Engineer: A glutamate on a helix of our target, a copper chaperone from Bacteroidota, meets side chains from every CDR of the starting nanobody.

The target sequence is: MKTYRFKTNIHCSNCVRSVSAFLNDSKIQHWEVDTHHPDKILTVNTEVLSADEVKALVEEAGFDAQALQND

The starting nanobody is: QVQLQESGGGLVQAGSSLRLACAATGSTFGIVSMGWYRQAPGKQRGMVAIILDTGLTVYADSVKGRFTISRDNAKNTVYLQMNSLKPEDTATYYCHARQRDYSRGPRGYTHYWGQGTQVTVSS

The predicted pose of the binder on its target:
Amino acid sequence: MKTYRFKTNIHCSNCVRSVSAFLNDSKIQHWEVDTHHPDKILTVNTEVLSADEVKALVEEAGFDAQALQND
Amino acid sequence: QVQLQESGGGLVQAGSSLRLACAATGSTFGIVSMGWYRQAPGKQRGMVAIILDTGLTVYADSVKGRFTISRDNAKNTVYLQMNSLKPEDTATYYCHARQRDYSRGPRGYTHYWGQGTQVTVSS
């Protein structure tokens, strides 16, 4: 299980609904957006997708995503 | 700079199959995704299926298990195989492509849409 986090501009309930059309997929086990965080952190759990693929889905939905570096 | 031409729509009975095709021509370098969207009267346009340049496919919940998107790399063509069609699948189907466009900045891209093809499923 891989966990990715992204800084995004997904800031409202309609924004979350829009991105859900792209992230509600069997290849994504769980996702959530912390809209209370200043950076609107998207967390995604997936066994098979890369961070670049998740970023591409967020972009396809019309939003920005920047992967957060893990140490 | 990219032209998208759809084909394959029509009128069919429920339970039938159709195959849509979309050919991309012109300056196609840098296309990062292609896919199909649909819009029924009185509804917002919604994603049906997309395929990324990596080969990843994503489907709307309402079509999973019935529709399959595929790509022919040699022809810059994507296909949507639509099986077990239902009256609720009736819509205008639009081909879409997203292309990297560095003139719009490091995260810029341009969207292209086809003119649409009608799919009508009667009960």

Analyst: The structures and binding effects we discuss are all inferred by computation, not measured. Numbering runs sequentially along each chain, without an antibody scheme. That glutamate is Glu60. The binder's Ser33 hydrogen-bonds to it, Ile50 rests against it, and Arg98 forms salt bridges with it and neighbouring Glu59.

Engineer: If I50V+Y109E is the only difference from the starting binder, does binding remain the same?

Analyst: No, it is predicted to increase, making this variant the incumbent. In CDR2, Val50 keeps isoleucine's contact with target Glu60. In CDR3, Tyr109 only grazes target Glu59 and Glu109 has no steady partner, but binder Arg107 gains a salt bridge to target Asp64. Neither mutation can take the credit alone.

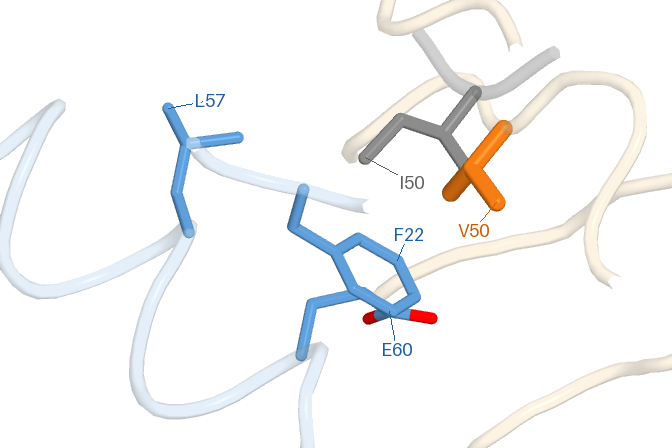
I50V is shown near target Phe22, Leu57 and Glu60, with the old side chain gray, the new one orange and target residues blue. Throughout, dashed lines are the polar contacts of just the one model drawn; the text follows the consensus of the predictions, so the two can differ.

Engineer: Which direction does binding move with V50A+H96N?

Analyst: Sharply downward, in the prediction. Binder Val50 lies against target Glu60, and His96 in CDR3 brushes it. The variant has no reliable placement on the target. Shrinking both side chains may leave the glutamate poorly enclosed.

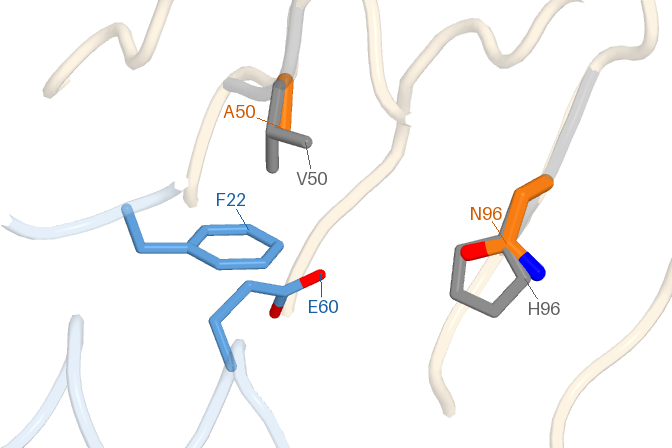
V50A+H96N is shown with target Phe22 and Glu60.

Engineer: How does L52V change affinity for the target?

Analyst: It probably lowers it greatly, as modelled. Leu52 in CDR2 sits against target Ala56 and Glu60, and with valine no credible complex emerges. The shorter, beta-branched side chain may fail to reach the helix.

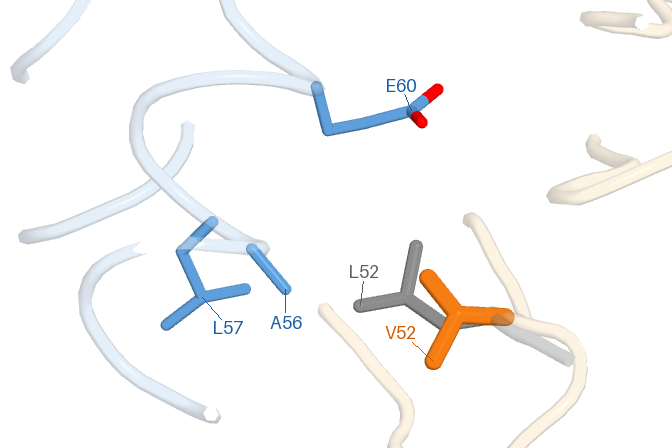
L52V is shown with target Ala56, Leu57 and Glu60.

Engineer: Would binding stay the same with S33N+L52D?

Analyst: No, a steep fall is predicted, with no dependable docking. Asparagine may not fit where Ser33, in CDR1, hydrogen-bonds to target Glu60. Aspartate also replaces the binder's hydrophobic Leu52 with a negative charge near that glutamate. Either could be responsible.

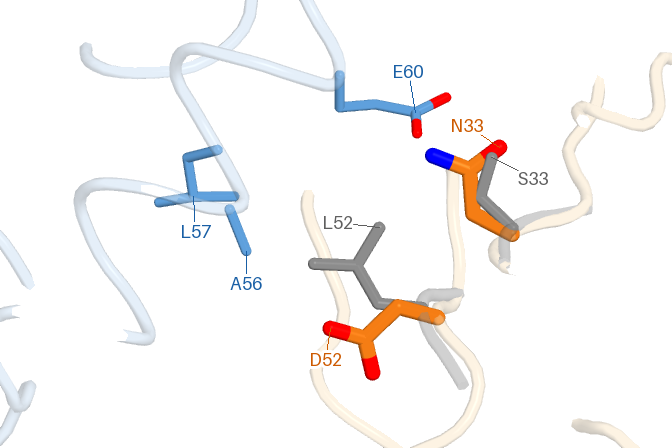
S33N+L52D is shown with target Ala56, Leu57 and Glu60.

Engineer: Which way does binding go with V50A+V58Y?

Analyst: Far downward, by computation, and the binder's placement becomes uncertain. In the incumbent's CDR2, Val50 contacts target Glu60 and Val58 contacts target Phe22. Alanine may leave a gap, or tyrosine may crowd the interface. Both variants containing V50A fare badly, but neither isolates it.

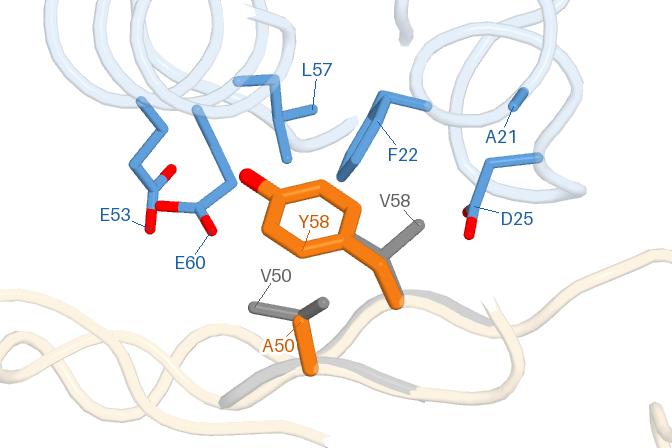
V50A+V58Y is shown with target Phe22, Asp25, Leu57 and Glu60.

Engineer: What does S33H do to affinity?

Analyst: It is expected to lower it severely. The incumbent's hydrogen bond from Ser33 to target Glu60 gives way to no trustworthy arrangement at all. Histidine can donate hydrogen bonds too, so the likely problem is its size or geometry.

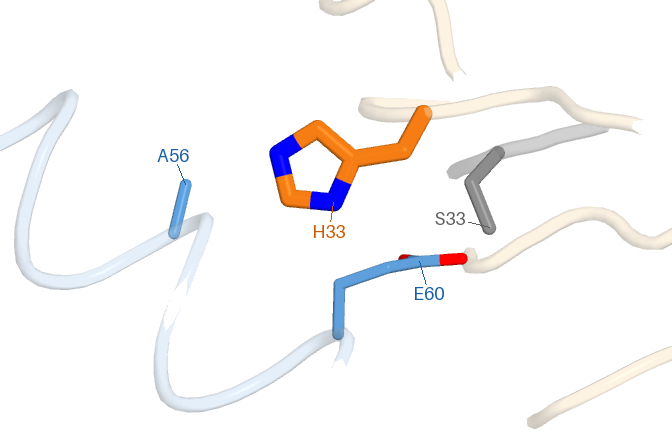
S33H is shown with target Ala56 and Glu60.

Engineer: If only L56F+T57S separates a variant from the incumbent, is binding unchanged?

Analyst: No, predicted binding rises, and both mutations carry forward. In CDR2, Leu56 contacts target Lys27, Glu53 and Leu57, whereas Phe56 covers Lys27, Leu49 and Leu57. Leucines and a lysine's hydrocarbon stem plausibly suit a nonpolar ring. Binder Thr57 skims target Asp25 and Lys27, and Ser57 skims only Asp25. Binder Leu52 and Thr54 gain contact with target Glu53, Thr54 with a hydrogen bond, while binder Val58 leaves target Phe22. The gain belongs to the pair.

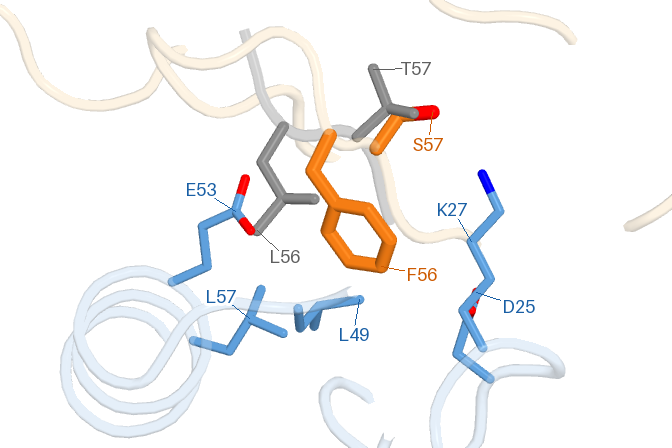
L56F+T57S is shown with target Asp25, Lys27, Leu49, Glu53 and Leu57.

Engineer: Which direction does binding move with F56I?

Analyst: Downward, as modelled. Binder Ile56 touches target Glu53 instead of Lys27, Leu49 and Leu57. Binder Leu52 and Thr54 lose their hold on Glu53, hydrogen bond included, although Val58 regains target Phe22. In this background, the ring seems to help seat CDR2.

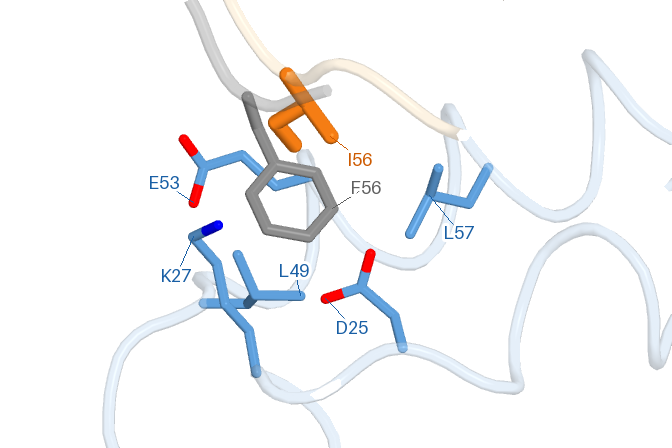
F56I is shown with target Lys27, Leu49, Glu53 and Leu57.

Engineer: How does V50I+T54S change affinity?

Analyst: It probably lowers it a great deal, since the prediction yields no convincing complex. Binder position 50, beside target Glu60, returns to the isoleucine that the starting interface accommodates. Binder Ser54 keeps a hydroxyl but lacks threonine's methyl, which may help position it against target Glu53. The two effects cannot be separated.

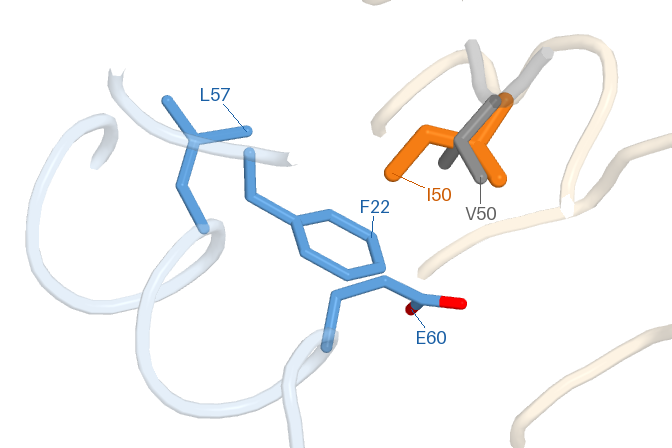
V50I is shown with target Phe22, Leu57 and Glu60.

Engineer: Would binding hold steady with F56Y+R107Y?

Analyst: No, it is computed to drop sharply, with no reliable bound structure. Binder Tyr56 would bring a hydroxyl to the largely nonpolar contact with target Lys27, Leu49 and Leu57. Binder Tyr107 cannot reproduce arginine's salt bridge to target Asp64. Either or both may matter.

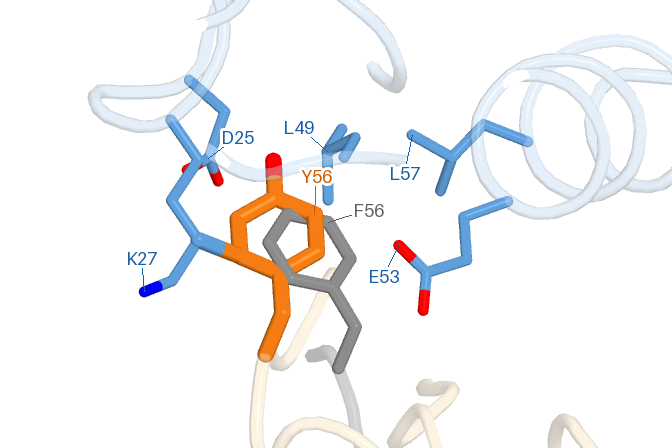
F56Y is shown with target Lys27, Leu49 and Leu57.

Engineer: Where does binding go with R98Y?

Analyst: Upward in the prediction, giving a new incumbent. Arg98 in CDR3 has salt bridges to target Glu59 and Glu60 and a hydrogen bond to the Ala56 backbone. Tyr98 still lies against Glu59 and now hydrogen-bonds to it. Binder Tyr37 and Val50 gain contact with target Phe22, and binder Val58 with target Asp25, while framework Lys64 loses its hydrogen bond to the target's Asn24 backbone. Better packing may outweigh the lost charge pairing.

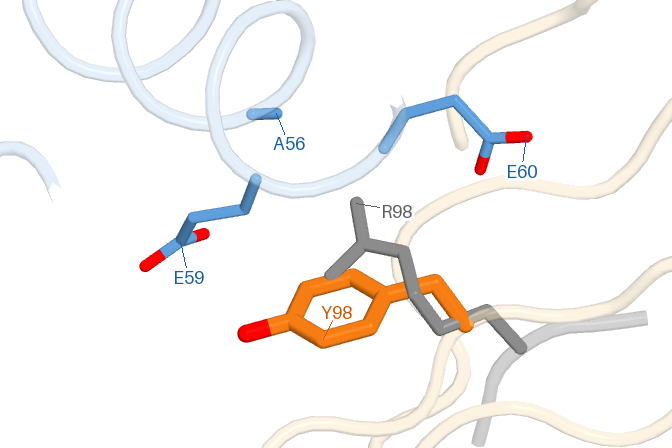
R98Y is shown with target Ala56, Glu59 and Glu60.

Engineer: With S33K+V58R as the only difference, does binding remain the same?

Analyst: No, a large decrease is predicted, and the docking is unresolved. Binder Ser33 hydrogen-bonds to target Glu60, and binder Val58 nestles against target Asp25 and Leu57. Positive charges look attractive on this acidic surface, but these long side chains may not fit.

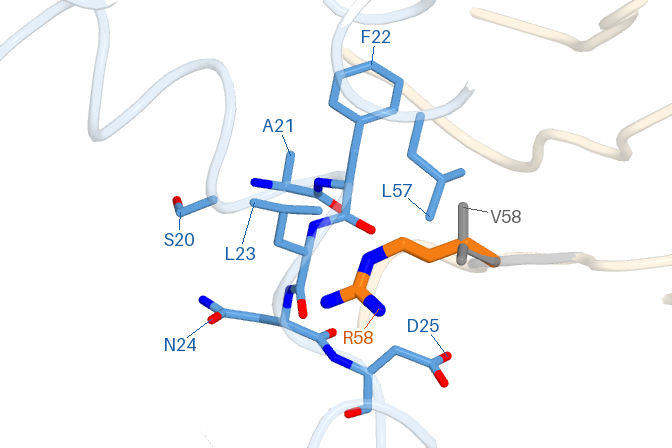
V58R is shown with target Phe22, Asn24, Asp25 and Leu57.

Engineer: Which direction does binding move with Y98W?

Analyst: Steeply downward, as modelled. The binder shifts, and its Trp98 meets target Ala21 instead of Glu59. Binder Tyr37 and Val50 lose target Phe22, and binder Arg100 loses a salt bridge to target Asp52. The larger ring, lacking tyrosine's hydroxyl, apparently cannot play the same part.

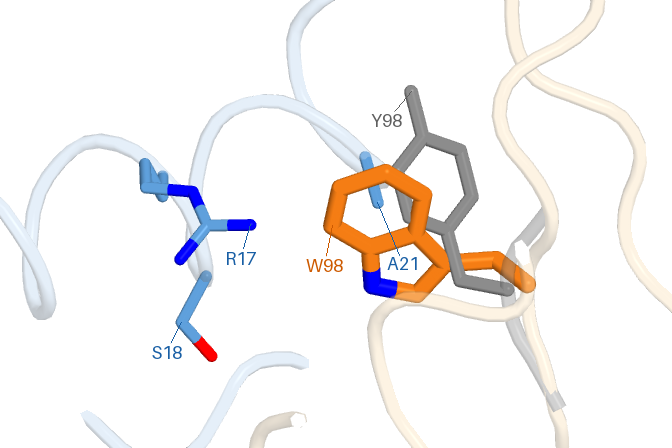
Y98W is shown with target Arg17, Ser18 and Ala21.

Engineer: How does F56I change affinity now that the binder carries Tyr98?

Analyst: It probably leaves predicted affinity about unchanged, so the incumbent keeps Phe56. Here Ile56 retains target Lys27 and Leu49 but loses Leu57, while binder Ser57 gains a backbone hydrogen bond with Lys27, which may compensate. The cost of this mutation evidently depends on the rest of the interface.

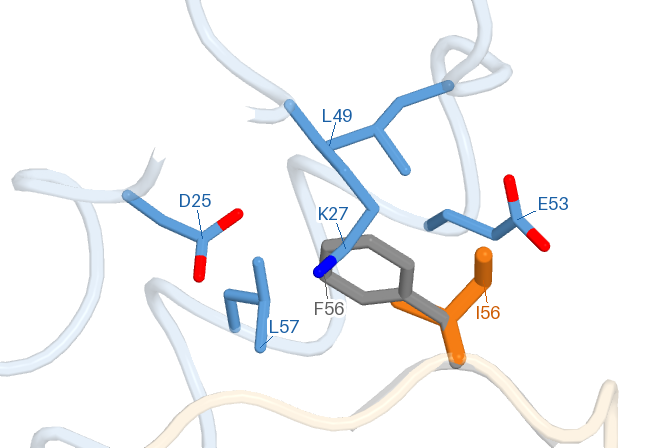
F56I is shown with target Asp25, Lys27, Leu49 and Leu57.

Engineer: Would S33D+L52Q leave binding as it is?

Analyst: No, it is expected to fall greatly, with no dependable complex. Binder Asp33 puts a negative charge where serine hydrogen-bonds to target Glu60. Binder Gln52 puts a polar amide where leucine fits against target Glu53, Ala56 and Leu57. Both are plausible penalties.

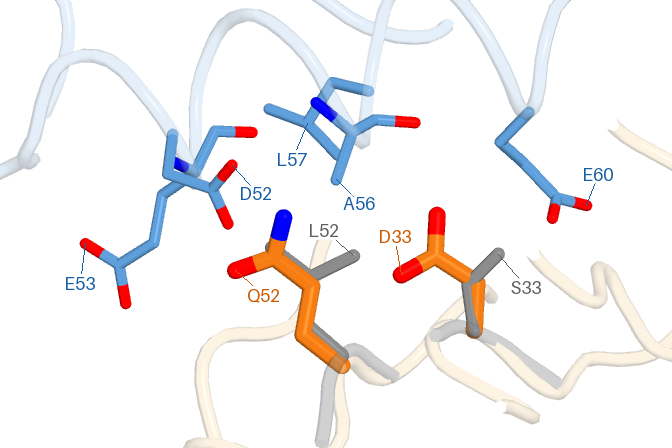
S33D+L52Q is shown with target Glu53, Ala56, Leu57 and Glu60.

Engineer: Which way does binding move with Y98D?

Analyst: Far downward, by computation, and the binder has no clear placement. Aspartate removes the ring and hydroxyl that engage target Glu59, and its charge probably repels both Glu59 and Glu60.

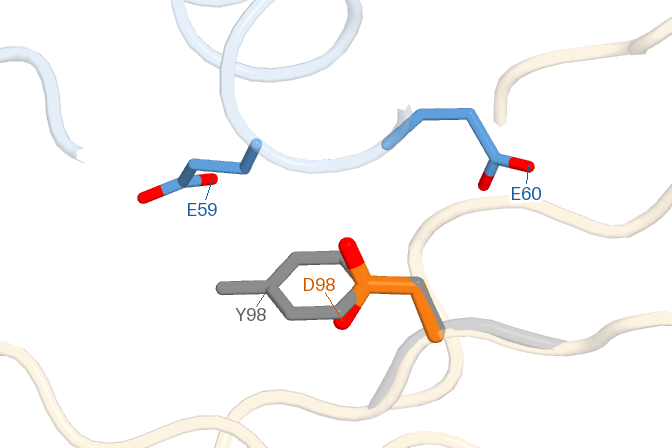
Y98D is shown with target Glu59 and Glu60.

Engineer: Which design comes out best overall?

Analyst: The one carrying I50V+L56F+T57S+R98Y+Y109E. It is predicted to bind far better than the start, with a confidently modelled interface.

Its sequence is: QVQLQESGGGLVQAGSSLRLACAATGSTFGIVSMGWYRQAPGKQRGMVAVILDTGFSVYADSVKGRFTISRDNAKNTVYLQMNSLKPEDTATYYCHAYQRDYSRGPRGETHYWGQGTQVTVSS

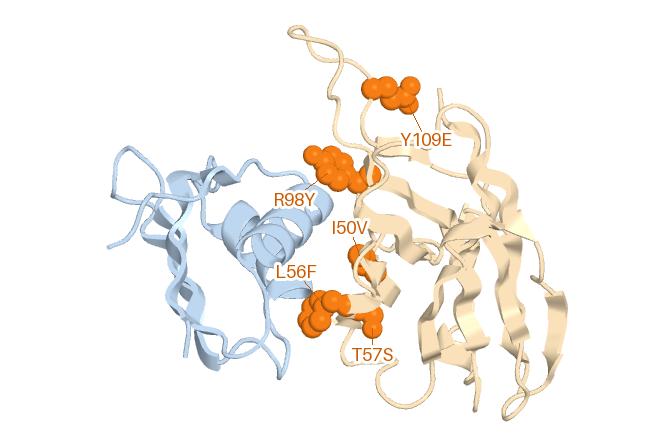
The whole final complex is shown with the target pale blue, the binder pale orange and side chains differing from the start as orange spheres.

Engineer: What does this target want from a binder?

Analyst: The predictions favor a close fit around target Glu60, with hydrogen bonds from the binder's small Ser33, framework Tyr37 and His96, and Val50 alongside. Binder Tyr37, Met47 and Val50 cover target Phe22. In CDR2, they favor hydrophobic Leu52 against the target helix, Thr54 hydrogen-bonding to target Glu53, and compact Val58 by target Asp25 and Leu57. Binder position 56 suits a nonpolar side chain against target Lys27 and Leu49, either phenylalanine or, once Tyr98 is present, isoleucine. In CDR3, they favor Tyr98 on target Glu59, while binder Arg100 bridges to target Asp52 and Glu59 despite the like charge of nearby Lys55.

Single mutations argue against histidine at binder position 33, valine at 52, and tryptophan or aspartate at 98. Paired mutations caution, less decisively, against charge at 33, alanine at 50, polar residues at 52 and bulk at 58. Acidic as this surface is, the predictions favor shape and well-placed hydrogen bonds over simply adding positive charge.